# Changing a nanobody against a muconolactone isomerase domain

A tryptophan on a helix stood out at this site, with more helix on one side of the interface and an acidic stretch on the other. The target was a muconolactone isomerase domain-containing protein from a Chloroflexota bacterium, and the binder was a nanobody. All structures and binding outcomes were computed, and none was checked by experiment.

Target sequence: MMLFLVIATPQPARPSDVVVQRRKMWPWAQNILDLGHARSFYGRPGRGMAAVWDVEDNQMLHSYLNQQSEIMPANFQIFPMIDMDVDFVN

Starting nanobody: QVQLQESGGGLVQAGGSLRLSCAASGNITSDDNFGWYRQAPGKEREFVAGIAEGYGKYADSVKGRFTISRDNAKNTVYLQMNSLKPEDTAVYYCAAFIFRELKEYWGQGTQVTVSS

Folding the sequences together gives this model.
Amino acid sequence: MMLFLVIATPQPARPSDVVVQRRKMWPWAQNILDLGHARSFYGRPGRGMAAVWDVEDNQMLHSYLNQQSEIMPANFQIFPMIDMDVDFVN
Amino acid sequence: QVQLQESGGGLVQAGGSLRLSCAASGNITSDDNFGWYRQAPGKEREFVAGIAEGYGKYADSVKGRFTISRDNAKNTVYLQMNSLKPEDTAVYYCAAFIFRELKEYWGQGTQVTVSS
Repeated sequence: MMLFLVIATPQPARPSDVVVQRRKMWPWAQNILDLGHARSFYGRPGRGMAAVWDVEDNQMLHSYLNQQSEIMPANFQIFPMIDMDVDFVN
Repeated sequence: QVQLQESGGGLVQAGGSLRLSCAASGNITSDDNFGWYRQAPGKEREFVAGIAEGYGKYADSVKGRFTISRDNAKNTVYLQMNSLKPEDTAVYYCAAFIFRELKEYWGQGTQVTVSS
């Protein structure tokens, strides 16, 4: 189980030109949340997304980010994380 | 367009094992995710296990006892259930999320009953 913060920056586009792609993101993200492979998805002001992923390994994250780019091409910044609260308690 | 058929349910004694199968028909690819859910009488349906790209996730109540797996050649997802408890008694449902359609499909369910 690995935690990642991923910040997605899509290719520049007029918001009206990508309405269909934005609509496709919601059911995709909800399925991932339901499976527990992400903890949260957030929209970024201007355009883009930020999400906290909870995956088994790098390959799983890679596969999901490929799916995200198939819906809306993007660049990703990927930050590995640890759960500080769990570590402090132990 | 996608149809799911569960099988493998039945009556088993506590401590026993069952393997559930979910056969999928239609256009299934490696991008599609599968899950098992269960609903006991008078309770809400709950997540049991899910699989994406061959990686499984499990509810805490079943970790170490249940294993989800997928045979892509047969378009079939399995739930191996070991060390069964009476609390595992429920109708088990298979669900699939089809990436190309961005849509979720459900099976009809299969009964699992674990006796003392």

Numbering runs sequentially along each chain rather than following an antibody scheme. Each step altered the template, meaning the best design so far.

## Step 1: F99L

With F99L, the binder likely ranked far below the template. The binder's F99, in CDR3, had rested against the target's W28, Q67, E70 and I71. Leucine gave no reliable pose, perhaps because it lacks a broad, flat ring to span them.

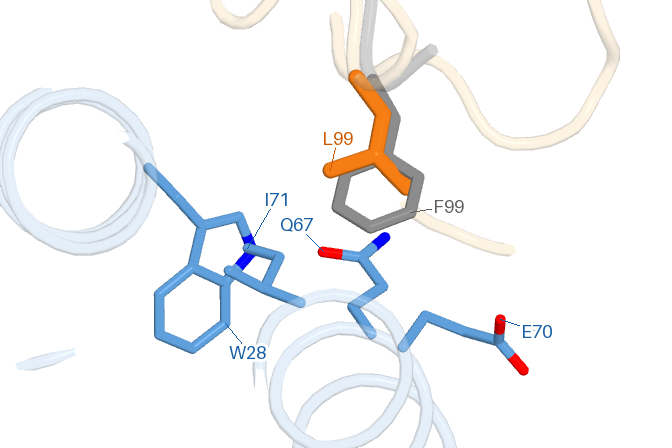
F99L beside target W28, Q67, E70 and I71, with the old side chain gray, the new one orange and target residues blue. Only one of the repeated predictions is pictured each time, with dashes for its possible hydrogen bonds; a bond that most other predictions lack is treated as absent in the text.

## Step 2: L102K

Our calculations indicated that L102K strongly disfavored complex formation. L102, also in CDR3, had packed against the target's K24 and W28. The variant could not be placed confidently; plausibly, a positive charge suited neither a greasy contact nor a neighboring lysine.

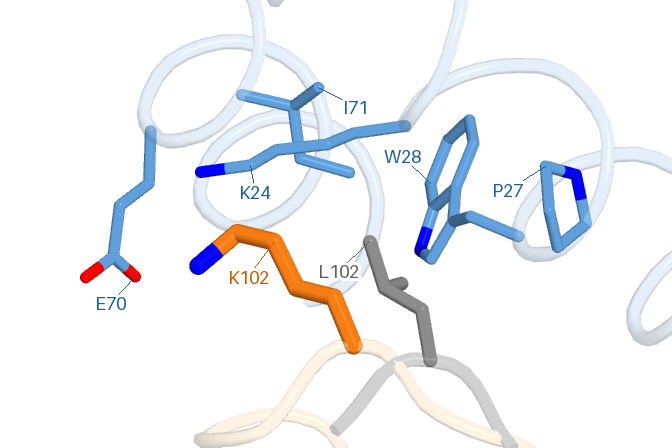
L102K near target K24, P27 and W28.

## Step 3: D31I/E53R

Given D31I/E53R, the model expected greatly diminished binding. D31 in CDR1 had made a backbone hydrogen bond with the target's Q67, while E53 in CDR2 only grazed the target's S63. No dependable complex emerged, and neither change could be blamed individually.

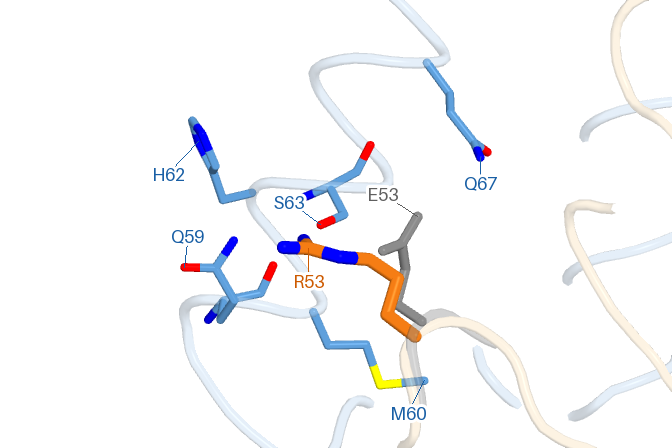
E53R, laid onto the earlier design's pose, near target M60, S63 and Q67.

## Step 4: F97Y

The F97Y variant was predicted to be a far worse binder than the template. F97 in CDR3 had lain against the target's P27, W28 and N31. One added hydroxyl left the pose uncertain, suggesting little room or no partner for a polar group there.

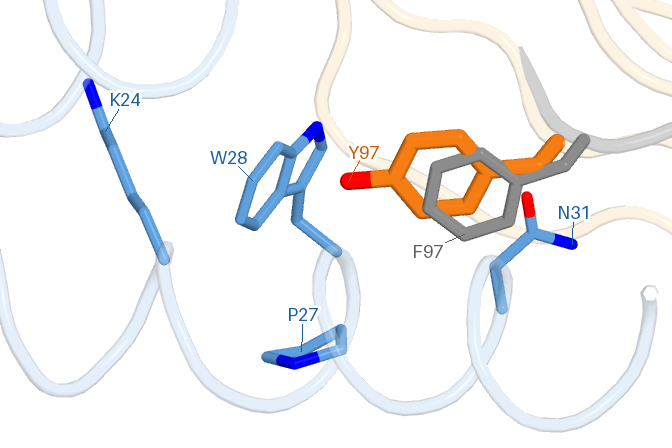
F97Y beside target P27, W28 and N31.

## Step 5: A52G

With A52G, the binder likely ranked above the template. A52 in CDR2 had brushed the target's H37, M60 and Y64; glycine brushed only H37. Elsewhere, the binder's N33 gained a hydrogen bond to target Y64, and its Y55 lost one to target D57. Removing the methyl may have let the loops resettle, though this trade did not clearly explain the gain. A52G was carried forward.

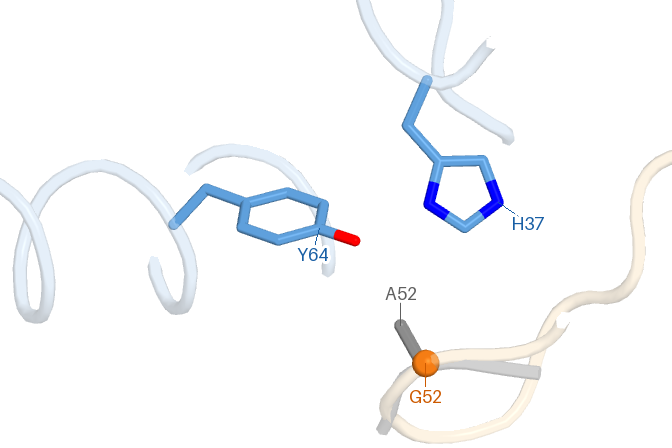
A52G near target H37 and Y64.

## Step 6: Y55W/K57R

Our calculations indicated that Y55W/K57R heavily disfavored the complex. In CDR2, Y55 had packed on the target's E56, while K57 touched the target's H37 and formed a salt bridge with its D54. Both replacements were bulkier, but without a trustworthy pose their effects could not be separated.

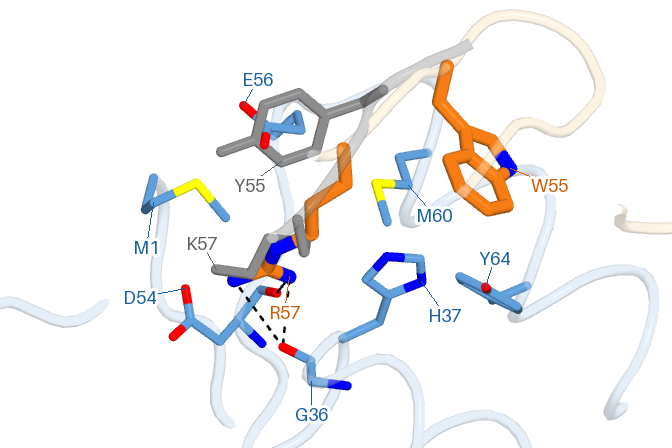
Y55W/K57R amid target H37, D54, E56 and M60.

## Step 7: Y55W/L102I

Given Y55W/L102I, the model expected much weaker binding. The binder's Y55 and L102 had contacted the target's E56 and K24, respectively, and the variant found no convincing placement. Suspicion fell on Y55W, shared with the previous step, although it had not been tested alone.

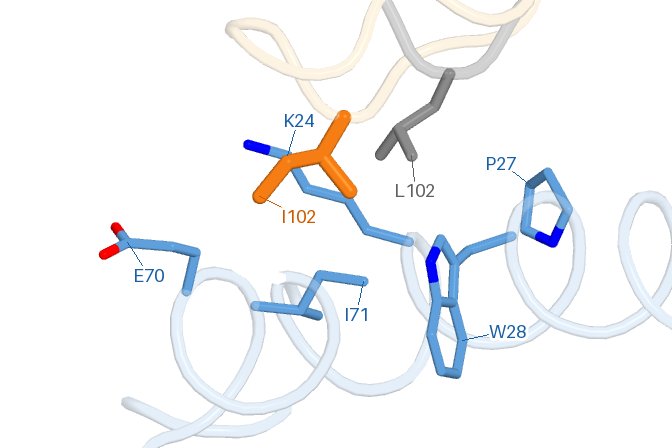
L102I near target K24, P27 and W28.

## Step 8: E53W/K57R

The E53W/K57R variant was a far better predicted binder than the template. The binder's E53 had hydrogen-bonded to target S63, whereas W53 spread across the target's M60, S63, Y64 and Q67. R57 kept lysine's contact with target H37 and salt bridge to D54, adding a salt bridge to E56 and hydrogen bonds to the backbone of G36 and D54. The binder's Y55 also regained its bond to target D57, and its L102 again met target W28.

A large ring can cover a helix face, and arginine can engage several oxygens at once, so either change could have contributed. Both entered the template.

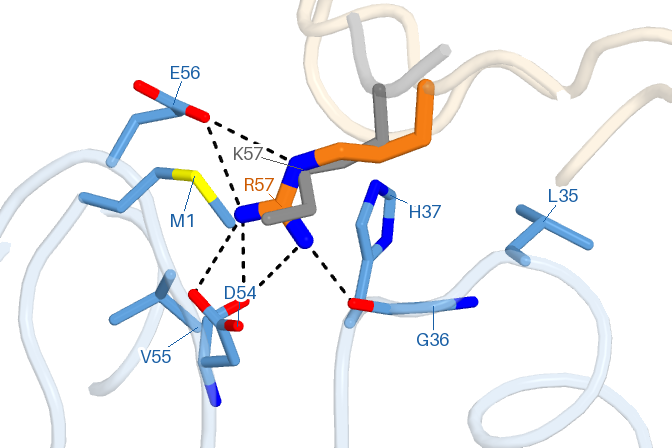
K57R near target G36, H37, D54 and E56.

## Step 9: F34W/Y55W

With F34W/Y55W, the binder likely fell far below the template, and its pose was unresolved. F34 in CDR1 had scarcely reached the target's L35. The binder's Y55 had packed on target E56, D57 and M60 and hydrogen-bonded to D57. Tryptophan lacks that hydroxyl and needs more room, which may explain why Y55W kept accompanying poor predictions.

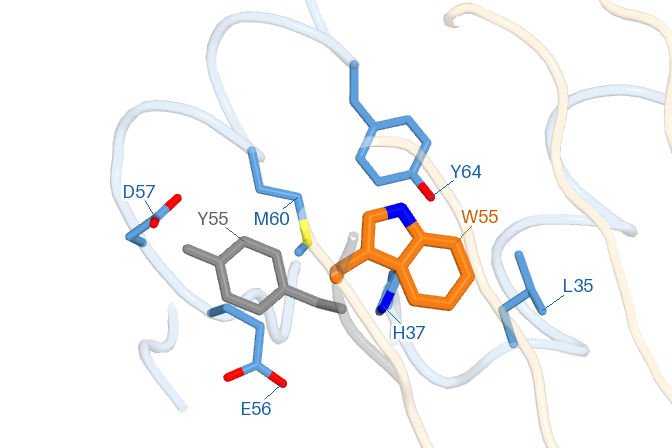
Y55W beside target E56, D57 and M60.

## Step 10: N33L/F99L

Our calculations indicated that N33L/F99L sharply disfavored complex formation, leaving no credible pose. N33 in CDR1 had hydrogen-bonded to the target's N31 and Y64 and leaned on its L35; a leucine side chain cannot form such bonds. However, removing the binder's F99 ring from target W28 had already been damaging alone, so the cost of N33L remained unknown.

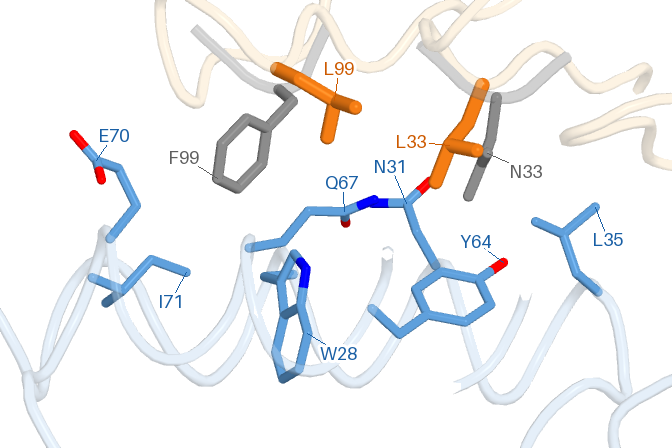
N33L/F99L among target W28, N31, L35, Y64 and I71.

## Step 11: D31S/F97D

Given D31S/F97D, the model expected severely reduced binding and could not settle on a pose. Serine could in principle preserve D31's backbone bond with target Q67. F97D seemed the likelier cause, since it put a small, charged group where a ring had covered the target's P27, W28 and N31.

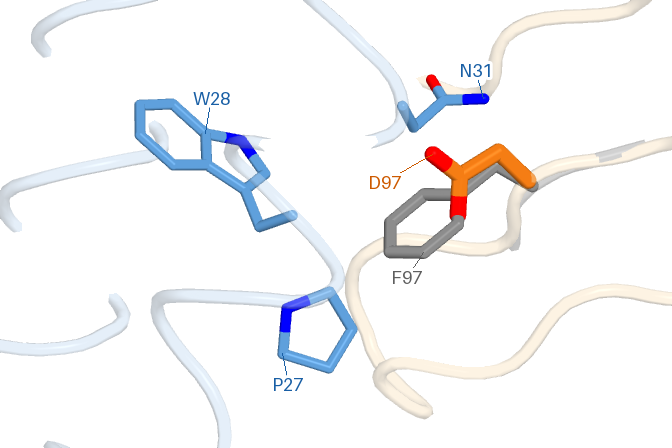
F97D, laid onto the earlier design's pose, beside target P27, W28 and N31.

## Step 12: N33K/L102I

The N33K/L102I variant was a much poorer binder in the prediction, with no secure placement. Lysine was probably too long to reproduce N33's bonds to the target's N31 and Y64. Isoleucine kept the hydrophobic character of L102, which had touched target K24, W28 and I71, but the pairing left responsibility open.

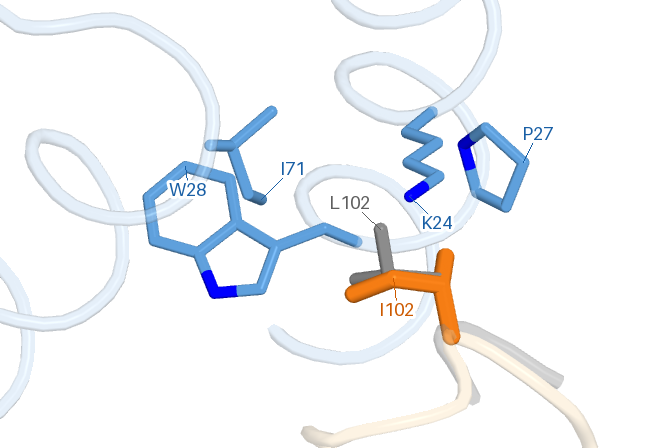
L102I near target K24, W28 and I71.

## Step 13: F99H

With F99H, the binder likely ranked well beneath the template. The binder's F99 had still been covering the target's W28, Q67, E70 and I71, and histidine yielded no firm pose. A smaller, more polar ring was apparently no substitute.

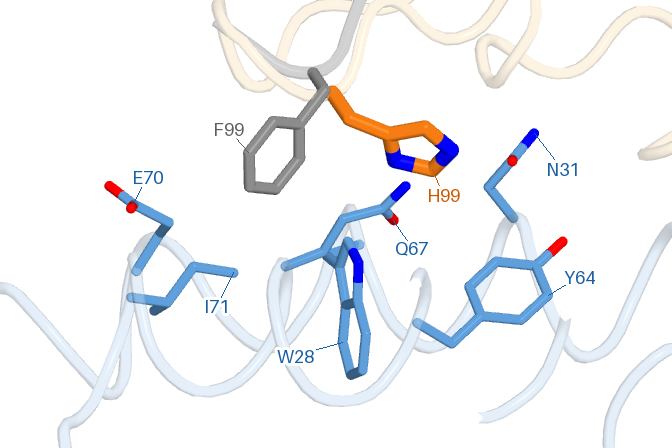
F99H beside target W28, Q67, E70 and I71.

## Step 14: G52A/L102I

Our calculations indicated that G52A/L102I favored complex formation. The binder's I102 kept leucine's contacts with target K24 and I71 but exchanged W28 for P27. The restored A52 only skimmed target H37 and Y64, and the binder's N33 lost its bond to Y64.

Because glycine had earlier outranked alanine, isoleucine's branching was a tempting explanation, but the template had since changed and neither change was isolated. Both were kept. The result also pointed toward Y55W and N33K as the trouble in steps 7 and 12.

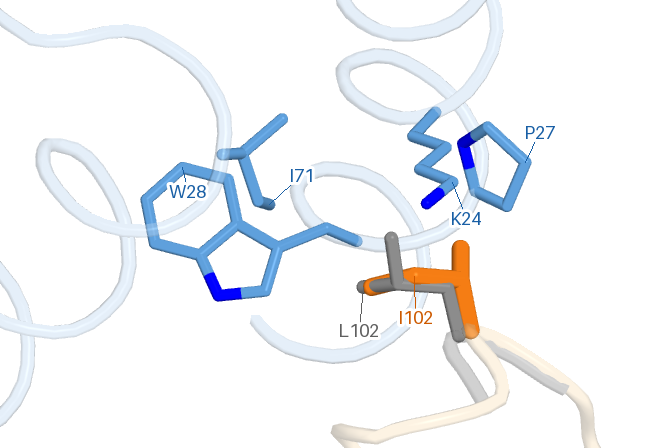
L102I against target K24, P27, W28 and I71.

## Step 15: A52L/F99Y

Given A52L/F99Y, the model expected far weaker binding and offered no reliable complex. Leucine may have crowded the target's H37 and Y64, which A52 had lightly touched. Alternatively, tyrosine's hydroxyl may have disturbed F99's fit against target W28, Q67, E70 and I71.

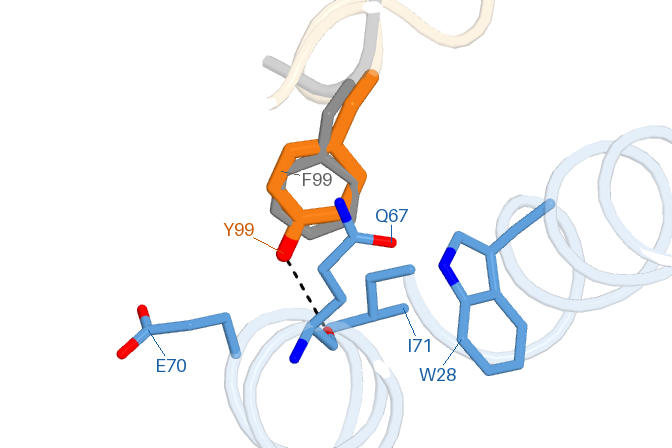
F99Y near target W28, Q67, E70 and I71.

## Step 16: W53R/I102A

The W53R/I102A variant was a worse predicted binder than the template. Where W53 had covered the target's S63, Y64 and Q67, arginine reached only S63. Alanine kept I102's contact with target K24 but lost P27 and I71. Reduced packing at either position could have accounted for the decline.

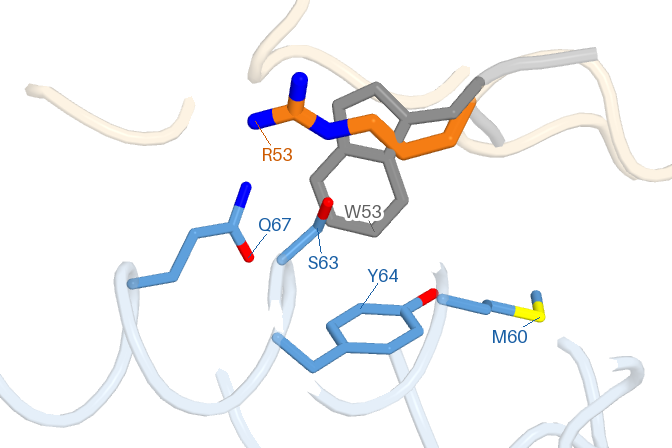
W53R near target S63, Y64 and Q67.

## Step 17: I102P

With I102P, the binder likely dropped far below the template. Proline still touched the target's K24 and P27, but both it and the binder's F99 lost target I71. A new salt bridge from binder R100 to target E70 did not compensate. Proline's short reach and constrained backbone may have reshaped CDR3.

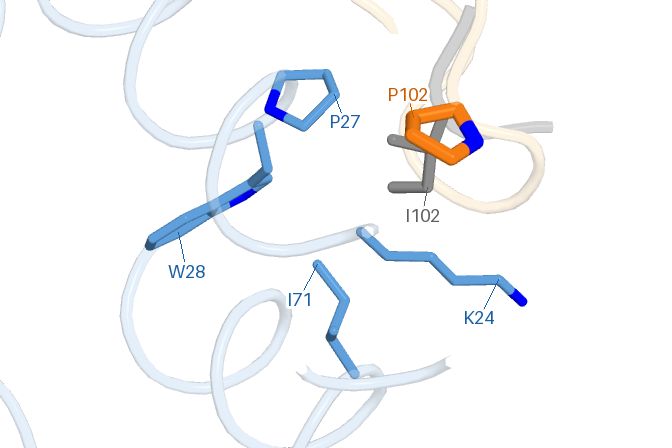
I102P beside target K24, P27, W28 and I71.

## The resulting design

The best design came from step 14 and differed from the start by E53W/K57R/L102I, with position 52 back at alanine. It had a confidently modelled interface and far better predicted binding than the starting nanobody.

Final sequence: QVQLQESGGGLVQAGGSLRLSCAASGNITSDDNFGWYRQAPGKEREFVAGIAWGYGRYADSVKGRFTISRDNAKNTVYLQMNSLKPEDTAVYYCAAFIFREIKEYWGQGTQVTVSS

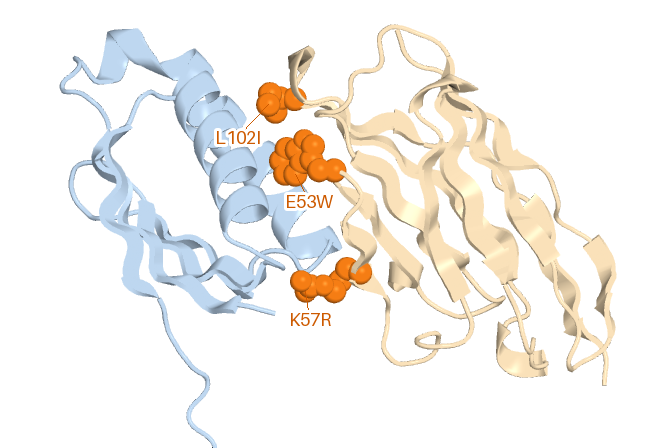
The whole final complex, with the target pale blue, the binder pale orange and side chains that differ from the start as orange spheres.

## What this target wanted

The predictions favored a hydrophobic CDR3 around the target's W28: phenylalanines at binder positions 97 and 99, and isoleucine or leucine at 102, reaching target K24 and I71. In CDR2, they favored W53 across the target's S63, Y64 and Q67 together with R57 at its D54, plus Y55 bonded to its D57 and a small residue at 52. The binder's N33, bonded to target N31, also appeared worth keeping, though it was never changed alone.

The clearest changes to avoid were tyrosine at binder position 97, leucine or histidine at 99, and lysine or proline at 102. Tryptophan at 55, aspartate at 97, tyrosine at 99 and leucine at 52 were also suspect, but only on the evidence of paired changes.